# Mutating a nanobody against a DUF6508 protein

The target is a DUF6508 domain-containing protein from Bacillales.

Target sequence: MEFRKALTETRFLIVFNWLDWLNEHEIYKDTGKDIITPIRNADMDTLRKLMTSYIRGDRFNEGLFIAVMKNGTVEAILKRVKELQG

Starting nanobody, numbered sequentially along the chain: QVQLVESGGGLVQTGGSLRLSCAASGRTSSTYGMGWFRQAPGKEREFVSSINWLFHVIFYANSVKGRFTISRDNAKNTVYLQMNSLKAEDTAVYYCAAVEGPGILNGRPEAASYWGQGTQVTVSS

Computed backbone of the complex, before any changes:
């Protein structure tokens, strides 16, 4: 919970239609493909949208955010954010 | 709207393997999660495994973790369950399930929007 609170307080999350965005960006919705590699090359807007999608999706899908924390997806996003800010 | 057809069930000895398939057809454009439940006689239907391709997540019940592997063939709208190291306790009717919209299957059967007819898996000692 504290991590989600930090994301809200830093205004990293954005208001947008995350479901439509996920549907339109096949690379981020296909579990048959490596999502980590695209994240390593993503721009800041994409990283914010992807994180927002997991946070907002978790409101309706108990366990979703924990799963993306455990499988390395969130770590990859945060690493890329740090790279783009440095 | 969405029809799910299971195949691959059968009789196998303890320690053996089976591979279940679930093919989805119909209006699948808003279906992003599929998975497996099972039901033994006199017991409640229980979650086995699921895969979600909207969020890139996979779930397993603790009782099958390390022995079962779920996968998806996006081109065929088909989800597979590879079942290894089968035990007598795995004997059940296995049902494919799917979710309409952005939901995920991670435990409760009530999350499922569509169900297959089931395929029998029998593990003999």

All structures and binding effects here are model predictions, so experiments might show something different.

## I to A at position 104

Does this mutation give the binder better affinity than the starting design has?

Prediction: No, poorer affinity. In the binder's CDR3 loop, I104 rests against target N61 and L64 and makes a backbone hydrogen bond to N61. Alanine yields no reliable pose, plausibly because its methyl group cannot fill the same space.

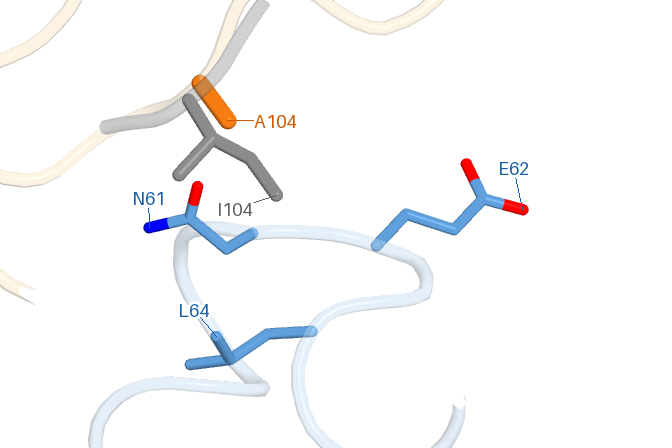
I to A at position 104, with the old side chain gray, the new one orange, and target N61, E62 and L64 blue. Each close-up shows one of several predicted models, with close polar atoms joined by dashes; the text follows the consensus of the predictions, so the two can differ.

## N to P at position 106

If we swap in proline here, does the binder hold the target any differently?

Prediction: Yes, its hold weakens. Binder N106 hydrogen-bonds to the backbone of target E62. Proline cannot donate a hydrogen bond and also constrains the loop. Either could matter, but the variant's placement is too uncertain to tell.

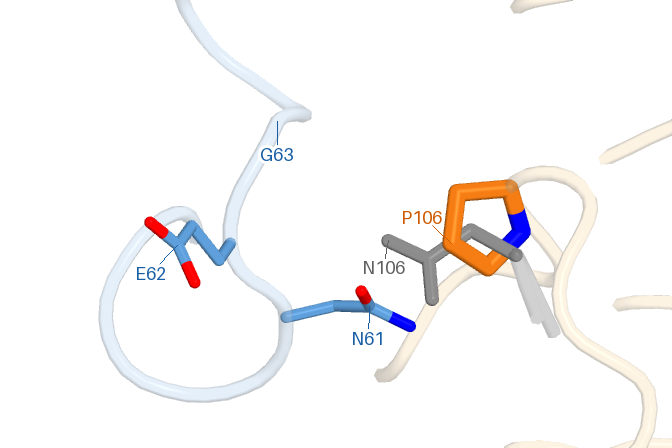
N to P at position 106, with target N61, E62 and G63.

## L to D at position 54

Would this mutation likely compromise the binder's hold?

Prediction: Yes, severely. Binder L54, in CDR2, lies against target L19 and L22, and no dependable pose emerges with aspartate. Burying a charge against two leucines is probably costly.

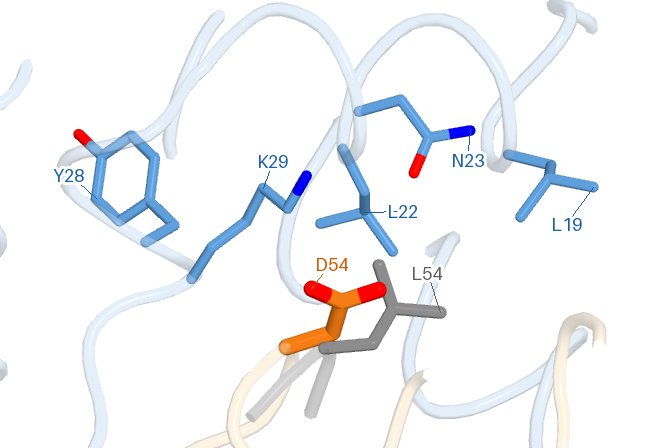
L to D at position 54, with target L19, L22, N23, Y28 and K29.

## Y to R at position 32

True or false: would this mutation cost the binder some binding?

Prediction: False; it gains binding. Binder Y32, in CDR1, leans on target N23 and hydrogen-bonds to it. Arginine keeps only the hydrogen bond, while binder F55 gains a backbone hydrogen bond to target Y54, so the benefit may be partly indirect. This variant replaces the starting design as the running best.

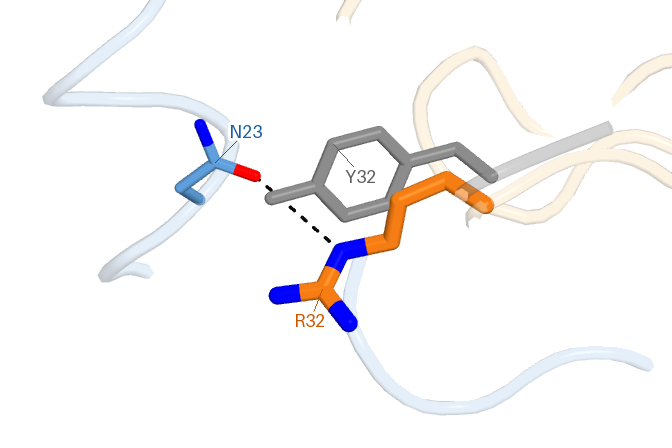
Y to R at position 32, with target N23.

## L to V at position 54

How should this variant rank against the running best in binding?

Prediction: Far below it. Binder L54 now touches target L22 and N23, whereas valine leaves the binding arrangement unresolved. Valine is hydrophobic but shorter, and it branches nearer the backbone. Together with the aspartate result, this suggests that leucine's shape matters as well as its greasiness.

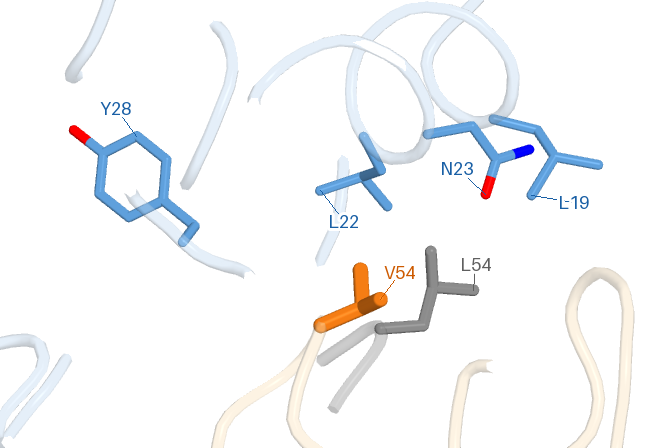
L to V at position 54, with target L19, L22, N23 and Y28.

## F to I at position 55

Does this mutation damage binding to the target?

Prediction: It does; binding suffers badly. Binder F55 nestles among target W18, L22, Y54, G57 and L64. The isoleucine variant cannot be placed reliably, perhaps because a smaller, branched side chain fills this largely hydrophobic pocket less well than a flat ring.

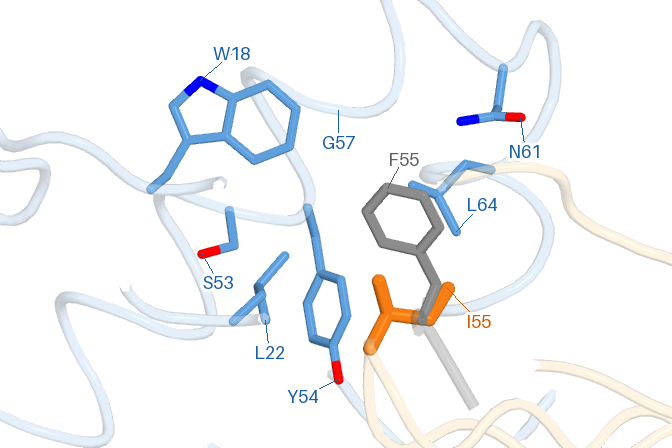
F to I at position 55, with target W18, L22, S53, Y54, G57, N61 and L64.

## R to L at position 32 and R to W at position 108

Does this pair give better affinity than the running best has?

Prediction: No, much poorer affinity. Binder R32 hydrogen-bonds to target N23, which a leucine side chain cannot do, while binder R108 in CDR3 has no consistent target contact. The variant has no trustworthy pose, and neither mutation can be blamed alone.

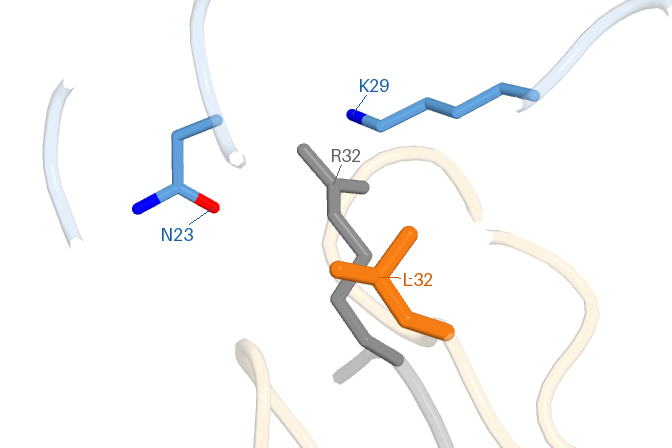
R to L at position 32, with target N23 and K29.

## P to D at position 102 and I to L at position 104

If we swap in both mutations, does the binder hold on any differently?

Prediction: Yes, it loses some hold. Binder D102 keeps proline's backbone hydrogen bond to target N61 but gives up its contact with target L19. Binder L104 still touches target N61 and L64 but lacks isoleucine's backbone hydrogen bond to N61. Either mutation could be responsible.

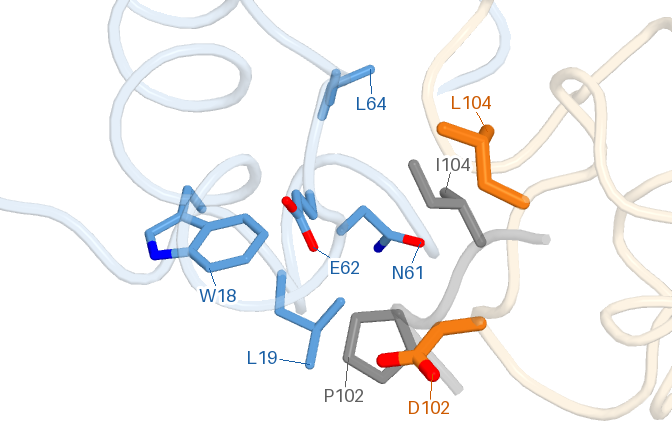
P to D at position 102 and I to L at position 104, with target W18, L19, N61, E62 and L64.

## F to L at position 55

Would leucine here likely compromise the binder's hold?

Prediction: Yes, it likely would. The ring that sits between target W18, L22, Y54 and L64 is gone, and no clear pose remains. The setback is smaller than with isoleucine, perhaps because leucine branches at the same carbon as phenylalanine.

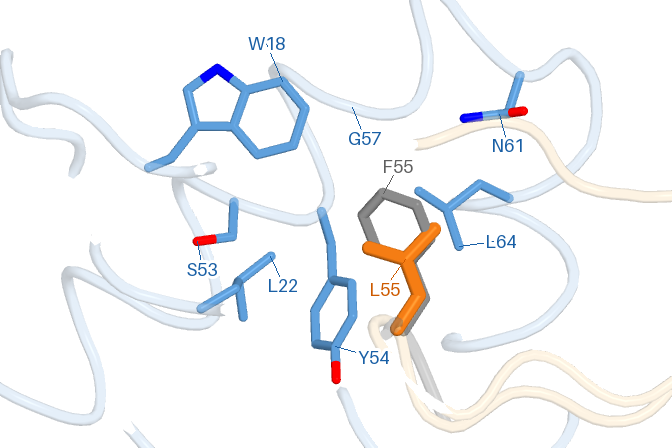
F to L at position 55, with target W18, L22, S53, Y54, G57, N61 and L64.

## F to N at position 59

True or false: would the binder give up some binding with this mutation?

Prediction: True, some binding is lost. Binder F59, in CDR2, covers A67 on a target helix. Asparagine's contacts are uncertain, but a small polar amide is probably a poor partner for alanine's methyl group.

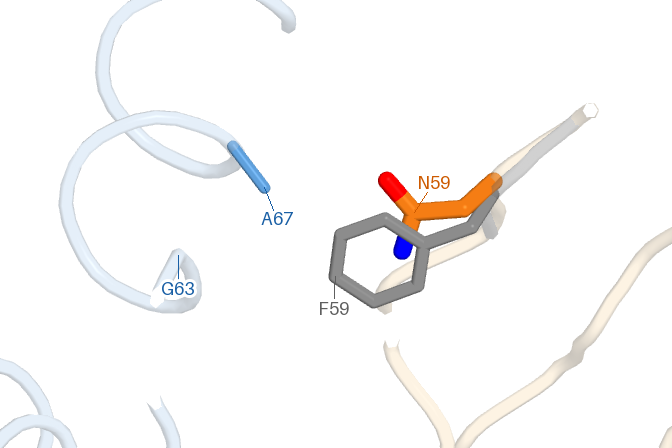
F to N at position 59, laid onto the earlier design's pose, with target G63 and A67.

## I to Q at position 104

Where does this variant rank against the running best in binding?

Prediction: Below it. Isoleucine's contacts with target N61 and L64 give way to an uncertain pose. Glutamine has the reach that alanine lacks, so length alone seems insufficient, and its polar tip may suit L64 poorly.

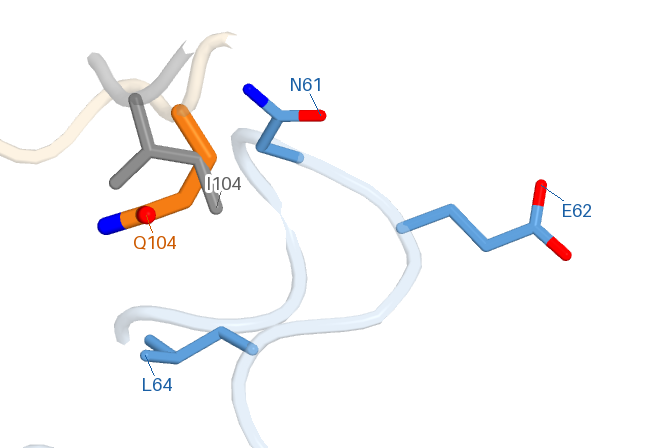
I to Q at position 104, with target N61, E62 and L64.

## I to R at position 104

Does arginine at this position damage binding?

Prediction: It does, and heavily. Although target E62 offers a nearby negative charge, no convincing pose forms. A long, charged side chain apparently cannot replace isoleucine's compact fit against target N61 and L64.

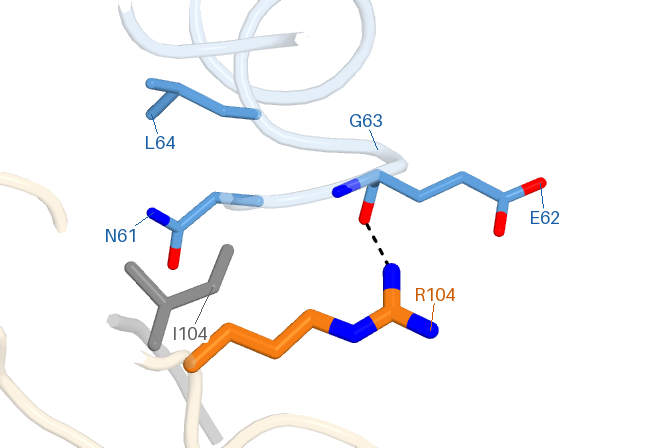
I to R at position 104, with target N61, E62, G63 and L64.

## I to H at position 104

Does histidine give better affinity than the running best has?

Prediction: No, far poorer affinity. A polar ring replaces the hydrocarbon beside target N61 and L64, and the pose is again unresolved. Taken together, the single mutations here point to a need for nonpolar bulk.

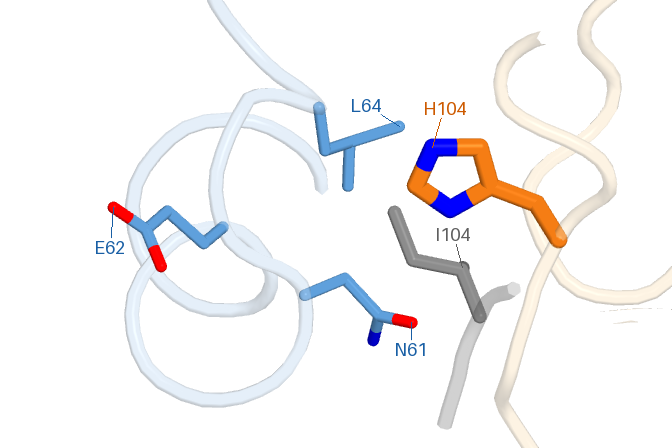
I to H at position 104, with target N61, E62 and L64.

## G to R at position 103

If we swap in arginine here, does the binder hold the target any differently?

Prediction: Yes, it holds on better. Binder G103 only grazes target N61, and arginine just brushes target F60 and N61, which hardly explains the gain. Binder L54 regains contact with target L19, hinting at a shift in how the loops sit. R103 joins R32 in the running best.

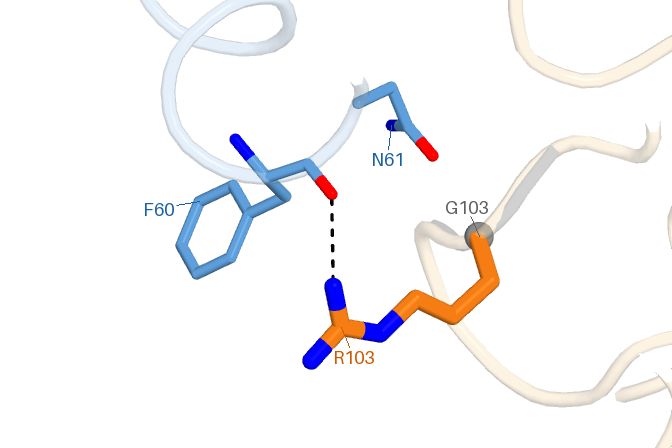
G to R at position 103, with target F60 and N61.

## F to W at position 55

Would tryptophan likely compromise the binder's hold?

Prediction: Unlikely; the hold stays about the same. Binder W55 touches the same pocket residues as phenylalanine and adds target S53. However, its backbone hydrogen bond to target Y54 disappears, as does the contact between binder L54 and target L19. These changes may cancel out, and the running best keeps F55.

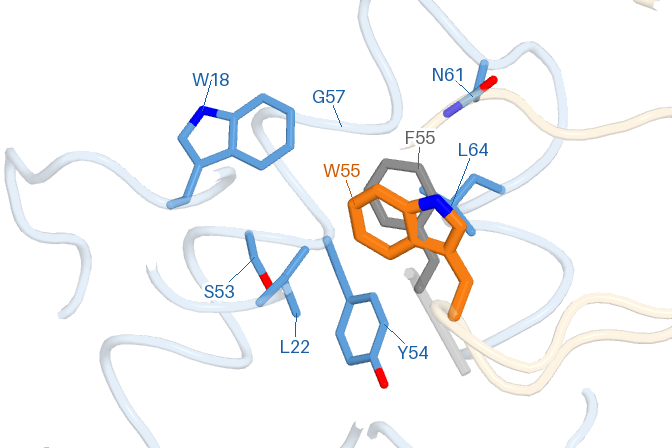
F to W at position 55, with target W18, L22, S53, Y54, G57, N61 and L64.

## H to G at position 56 and P to G at position 102

True or false: would these two glycines cost the binder some binding?

Prediction: False; it gains binding. Binder H56, in CDR2, touches target Y28, K29 and I35 and hydrogen-bonds to the Y28 backbone, whereas glycine merely skims target Y28, I35 and N71. Binder G102 keeps the backbone hydrogen bond to target N61, but both this position and binder L54 lose contact with target L19.

Meanwhile, R72 in the binder's framework gains a hydrogen bond to the backbone of target K29. Smaller, more flexible residues may let the binder settle differently, though neither mutation can be credited alone. Both enter the running best.

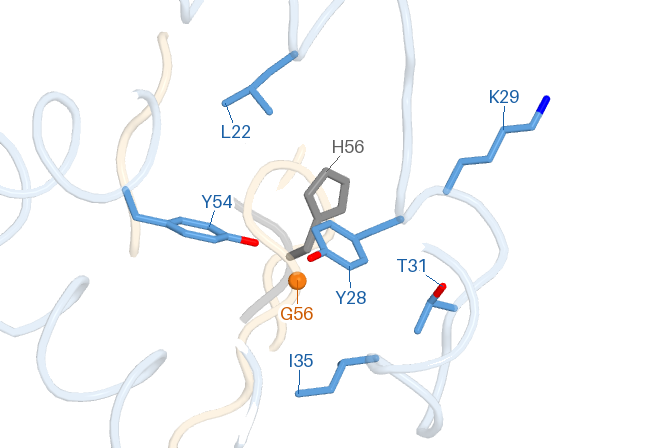
H to G at position 56, with target L22, Y28, K29, T31, I35 and Y54.

## I to Y at position 51

How should this variant rank against the running best in binding?

Prediction: Above it. Binder I51, in CDR2, scarcely reaches target G32. Tyrosine is longer and carries a hydroxyl, and it hydrogen-bonds to that residue's backbone, which plausibly helps anchor the binder to this target loop. The hydrogen bond from binder R32 to target N23 also reappears. Y51 is kept.

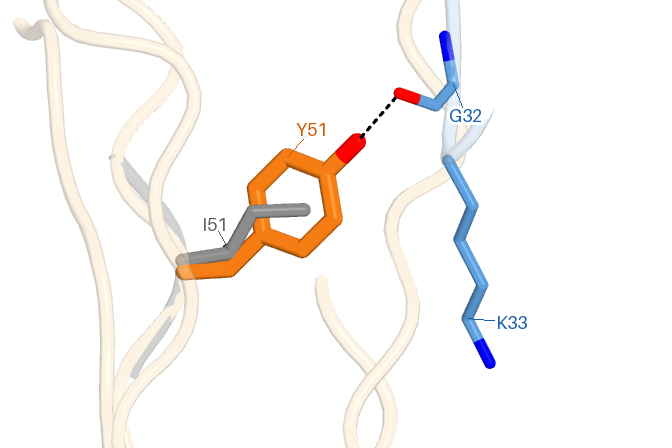
I to Y at position 51, with target G32 and K33.

## The combined mutations

The overall best design carries Y to R at position 32, I to Y at position 51, H to G at position 56, P to G at position 102 and G to R at position 103. It is predicted to bind far better than the starting nanobody, and its interface is modelled with confidence.

Final sequence: QVQLVESGGGLVQTGGSLRLSCAASGRTSSTRGMGWFRQAPGKEREFVSSYNWLFGVIFYANSVKGRFTISRDNAKNTVYLQMNSLKAEDTAVYYCAAVEGGRILNGRPEAASYWGQGTQVTVSS

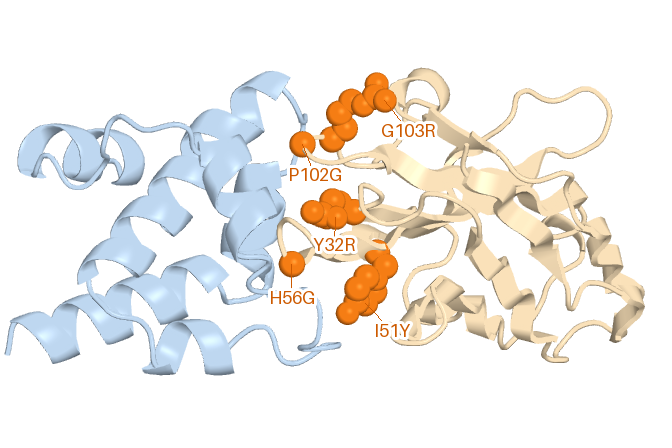
The whole final complex, with the target pale blue, the binder pale orange and the side chains that differ from the start as orange spheres.

## What this target wants from a binder

The predictions favor a hydrophobic core built on binder positions 54, 55 and 104. Position 55 needs an aromatic ring for the pocket lined by target W18, L22, Y54 and L64, with phenylalanine and tryptophan about equal. Of the residues tried, leucine does best at 54, against target L22, and isoleucine at 104, against target N61 and L64. Binder F59 over target A67 and binder N106 at the target E62 backbone are also worth preserving.

Around that core, the predictions favor hydrogen-bond donors. Binder Y51 and R72 reach the backbone of the target loop at G32 and K29, while binder R32 bonds to target N23 and, in the final design, forms a salt bridge with target E26. Arginine at 103 and the pair of glycines at 56 and 102 are favored too, possibly through indirect effects.

The changes to avoid, according to these predictions, are shrinking the core side chains, making them polar or charged, replacing the ring at 55 with an aliphatic group, putting proline at 106, and combining leucine at 32 with tryptophan at 108.